# A minibinder for the Nonomuraea anti-sigma factor antagonist

The target is the anti-sigma factor antagonist from Nonomuraea.

Target sequence: MMSAGETPAPAPLRLTSSTAGDIAVITVEGVLDATTRQQFADHLDQAGTSIILDLAGAVFMDSRALGLIIHHWQASQAAGGKFALIGVDYRRAKIMWITGLAKVLPLYDDLDAALAALA

Starting binder: SLEKKLELIKILFKHFGYDPEELLKDLKPVMKRKAKKDGETFEEWVSELSKEQVKLHSKDPELMEEFKKLN

All structures and binding outcomes here are computed predictions, not measurements.

## Helices 1 and 2

Q: Binder F16, in helix 1, rests against target K94 and I98. What is the verdict on F16V?

A: Detrimental to predicted binding, so the starting design remains the template. No reliable bound arrangement emerges. Valine is probably too short to cover the surface that the ring reaches.

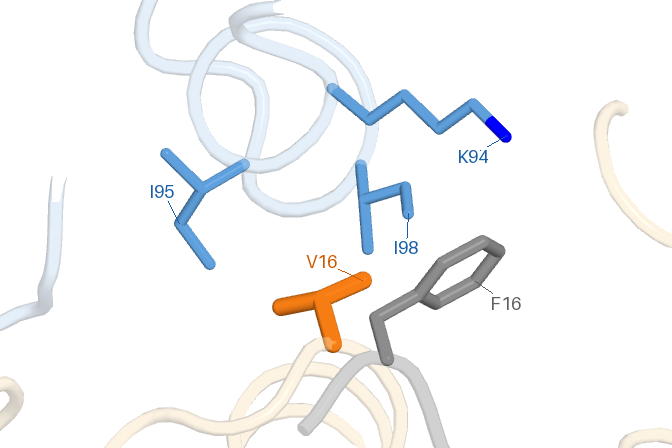
F16V near target K94, I95 and I98, with the old side chain gray, the new one orange and target residues blue. The close-ups each come from a single predicted structure, whose polar contacts are dashed; the discussion ignores those that don't recur across predictions.

Q: Binder V30, in helix 2, touches target I70. What does V30Y do to the strength of the complex?

A: It greatly strengthens the modelled complex and joins the template. Y30 reaches target I70, W73 and L101, while binder D26 engages target S63 and R64. Despite some contacts lost elsewhere, the ring likely helps by burying more nonpolar surface.

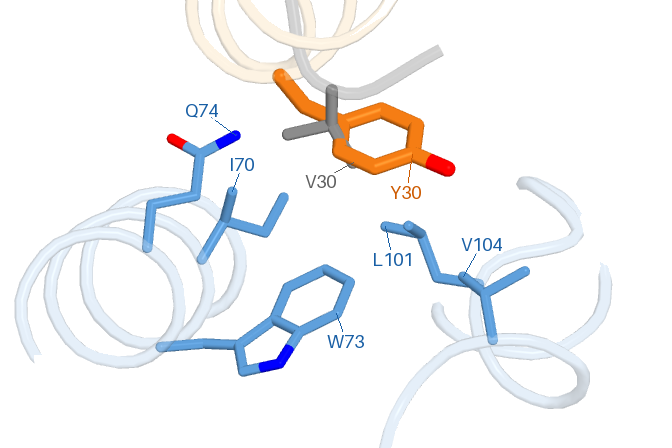
V30Y among target I70, W73, Q74, L101 and V104.

## Helices 1 and 3 around target I98

Q: Binder H57, in helix 3, hydrogen-bonds to target Y90. If we make H57Y, do we lose affinity?

A: No, predicted affinity is about the same, and the template stands. Tyrosine also bonds to Y90, so either ring seems to serve.

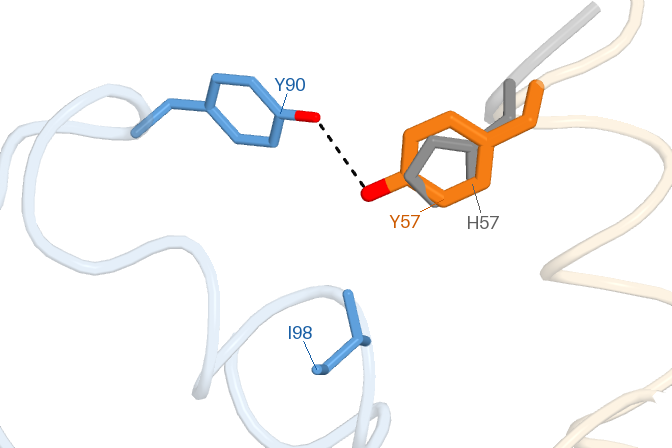
H57Y beside target Y90 and I98.

Q: In helix 1, binder L12 touches target I98, and F13 touches target I98 and T99. How does L12E with F13S affect binding strength?

A: Predicted strength decreases, and neither mutation is kept. E12 still meets I98, but S13 only grazes it. Polar side chains probably suit this greasy patch poorly, though their separate effects are unknown.

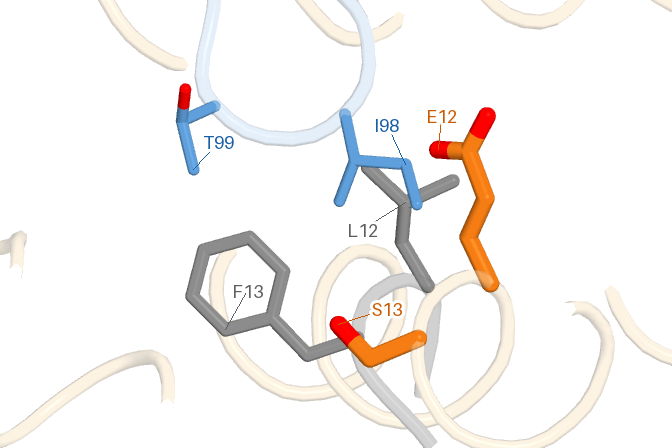
L12E and F13S beside target I98 and T99.

Q: Binder L49, in helix 3, lies against target T99. Does L49R make the binder less sticky?

A: Yes, far less sticky in the prediction, so leucine stays. The variant cannot be placed with confidence. A long, charged arginine likely fits badly where leucine sits close against the target.

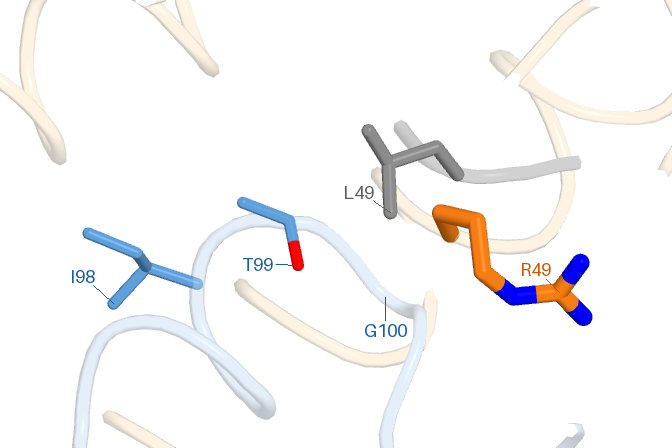
L49R near target I98, T99 and G100.

Q: Binder F16 covers target K94 and I98, while binder Q53, in helix 3, touches I98 and hydrogen-bonds to the target's W97 backbone. Verdict on F16D with Q53M?

A: Severely detrimental to predicted binding, and the template is unchanged. No dependable complex is modelled. Losing the ring's packing, the amide's hydrogen bond or both could be responsible.

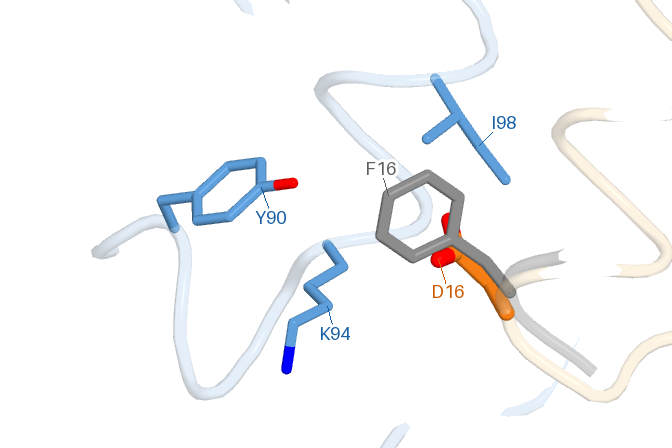
F16D, laid onto the template's pose, near target Y90, K94 and I98.

## Helix 2 and the preceding loop

Q: Binder R33, in helix 2, leans on target Q74. What does R33I do to the strength of the complex?

A: Nothing notable is predicted, and it is not adopted. Isoleucine also meets Q74, suggesting that this contact needs no positive charge.

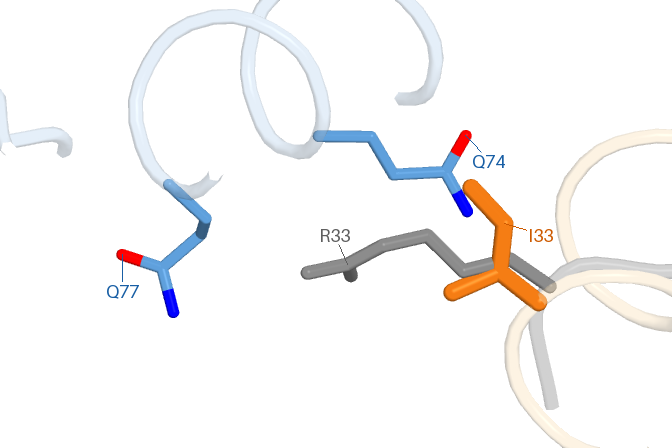
R33I beside target Q74 and Q77.

Q: Binder loop residue Y18 touches target F60, D62, I95 and I98 and hydrogen-bonds to the target's M61 backbone. Do we lose affinity with Y18F?

A: Yes, predicted affinity falls, so tyrosine stays. Phenylalanine keeps most of the packing but loses the D62 contact and the backbone bond. The hydroxyl probably helps anchor the loop.

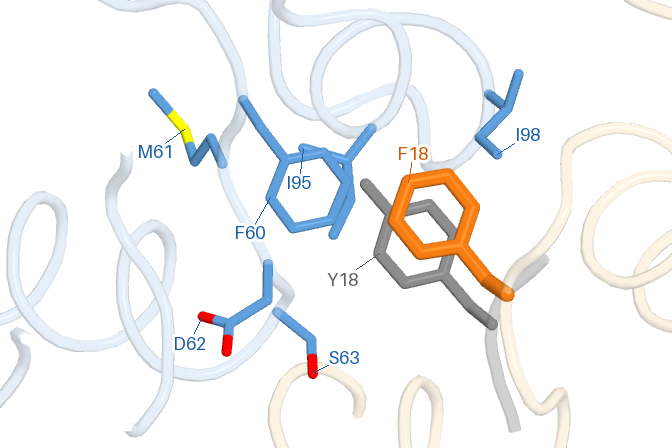
Y18F among target F60, M61, D62, I95 and I98.

Q: Binder K34, in helix 2, has no lasting target contact in the template. What is the impact of K34M on binding strength?

A: Predicted strength increases, and the template takes on M34. It contacts target W73, Q74 and V104, while binder Y30 gives up target W73 and L101. A flexible, uncharged side chain likely settles on this largely nonpolar surface more readily than lysine.

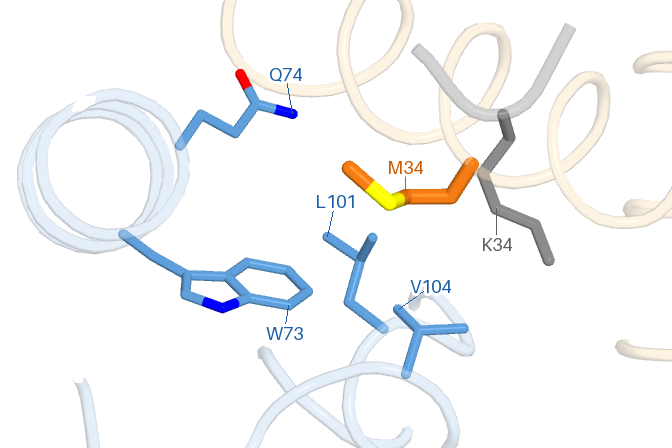
K34M near target W73, Q74, L101 and V104, with the old binder laid onto the new pose.

## Helix 3 and the target backbone

Q: In helix 3, binder E48 grazes target K103, and L49 now touches target I98 and T99. Is the binder less sticky with E48Q and L49N?

A: Yes, it is predicted to be less sticky, and both are dropped. Q48 remains marginal, while N49 trades its packing for a hydrogen bond to the I98 backbone. As with L49R, lost nonpolar contact is a plausible cause, though E48Q may contribute.

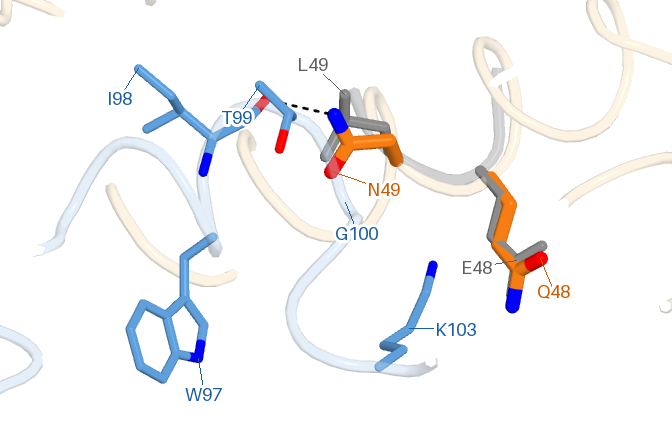
E48Q and L49N near target I98, T99, G100 and K103.

Q: Binder Q53 hydrogen-bonds to the backbone of target W97. Verdict on Q53A?

A: Highly detrimental to computed binding, so glutamine stays. The variant has no convincing bound position. Alanine's side chain cannot hydrogen-bond, which suggests that the amide is an important anchor.

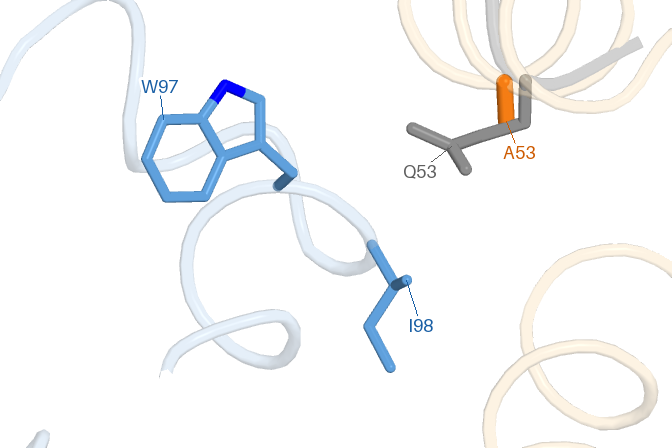
Q53A, laid onto the template's pose, beside target W97 and I98.

## Target S63 and R64, and the stretch from K94 to V104

Q: In helix 2, binder E22 brushes target S63, and binder D38 brushes target V104. What does E22K with D38T do to the complex?

A: Nothing notable to its predicted strength, so the template stands. T38 stays peripheral. K22 brings a like charge near target R64, which loses its salt bridge to binder D26. Solvent exposure may soften these charge effects.

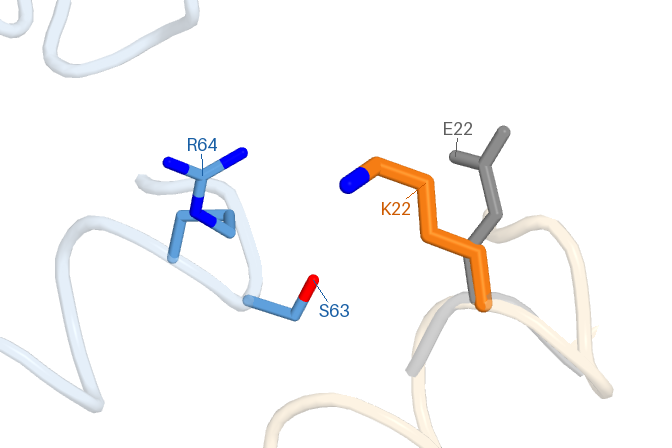
E22K beside target S63 and R64.

Q: Binder L12 touches target I98, and binder Q53 bonds to the target's W97 backbone. If we make L12I and Q53M, do we lose affinity?

A: Yes, predicted affinity falls sharply, and neither is retained. The bound geometry is uncertain. Methionine lacks glutamine's amide, so the result fits Q53A, although L12I is not tested alone.

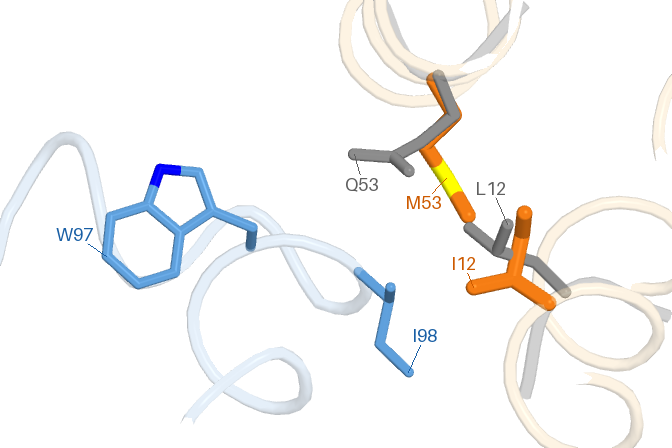
L12I and Q53M, laid onto the template's pose, near target W97 and I98.

Q: Binder L23, in helix 2, sits against target S63, I95 and T99. How does L23S affect binding strength?

A: Computed strength increases, and S23 enters the template. Serine only skims S63 and I95, but binder F13 gains contact with I95 and binder L27 with T99. Binder Y18 switches its backbone bond from target M61 to I95. The smaller residue may let its neighbors seat better.

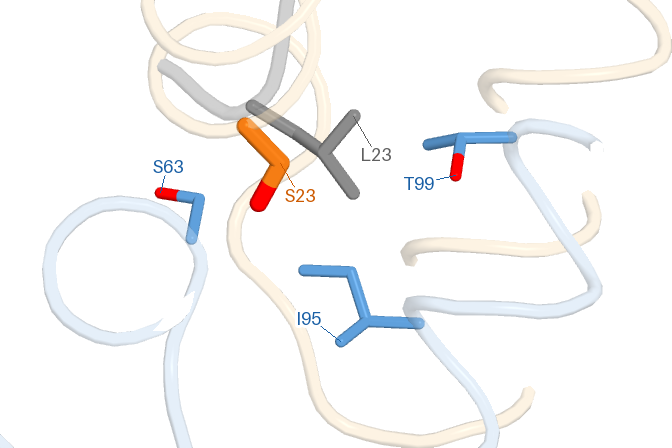
L23S beside target S63, I95 and T99.

Q: Binder F16 covers target K94 and I98, and binder S23 skims target S63 and I95. Do F16W and S23D make the binder less sticky?

A: Yes, less sticky as modelled, so both are set aside. W16 keeps K94 but loses I98. D23 hydrogen-bonds to S63, and binder Y18 returns to target M61. Either uncovering I98 or reversing the loop's shift could explain the decline.

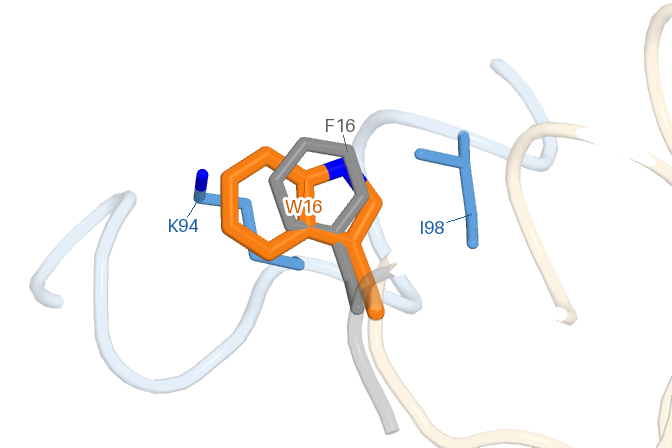
F16W beside target K94 and I98.

## Along helix 2

Q: Binder R33 touches and hydrogen-bonds to target Q74, while binder D38 hardly reaches target V104. Verdict on R33I with D38Q?

A: Beneficial to predicted binding, and both join the template. I33 only brushes Q74, which binder Y30 now contacts, and Q38 lies against V104. Longer, neutral glutamine may suit that valine better than aspartate. R33I alone is neutral on an earlier template, which hints at D38Q without isolating it.

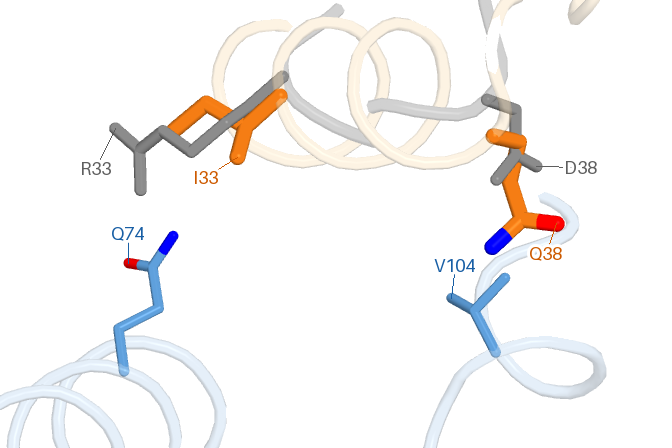
R33I and D38Q near target Q74 and V104.

Q: Binder D26 rests on target S63 and R64, with a hydrogen bond to the first and a salt bridge to the second. What does D26S do to the strength of the complex?

A: Nothing notable in the prediction, so D26 stays. Serine keeps only the S63 hydrogen bond, again suggesting that the salt bridge adds little.

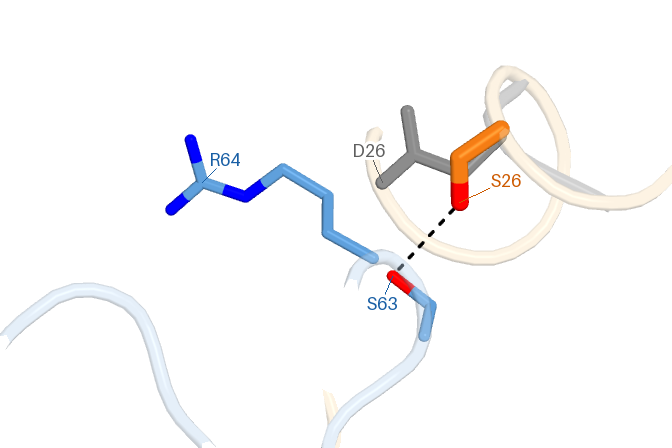
D26S beside target S63 and R64.

## The whole interface

The best design carries L23S, V30Y, R33I, K34M and D38Q. It has a confidently modelled interface and is predicted to bind far better than the start.

Final binder: SLEKKLELIKILFKHFGYDPEESLKDLKPYMKIMAKKQGETFEEWVSELSKEQVKLHSKDPELMEEFKKLN

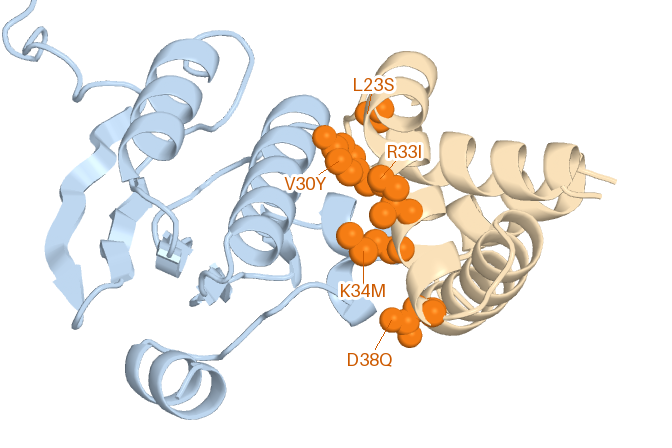
The final complex, with the target pale blue, the binder pale orange and side chains that differ from the start as orange spheres.

The predictions favor nonpolar cover around target I95, I98 and T99, supplied by binder L12, F13, F16, L27 and L49. They also favor large, uncharged side chains facing target I70, W73, L101 and V104: binder Y30 and M34, alongside M31, Q38 and W45. Binder Y18 and Q53 appear to need their hydroxyl and amide for bonds to the target backbone. Binder position 23 does better with small serine than with leucine, while charge pairing with target R64 seems dispensable.

The predictions disfavor removing those backbone bonds or replacing binder F16. Variants with polar or charged residues at binder positions 12, 13 and 49 also fare worse, though much of that evidence comes from paired mutations.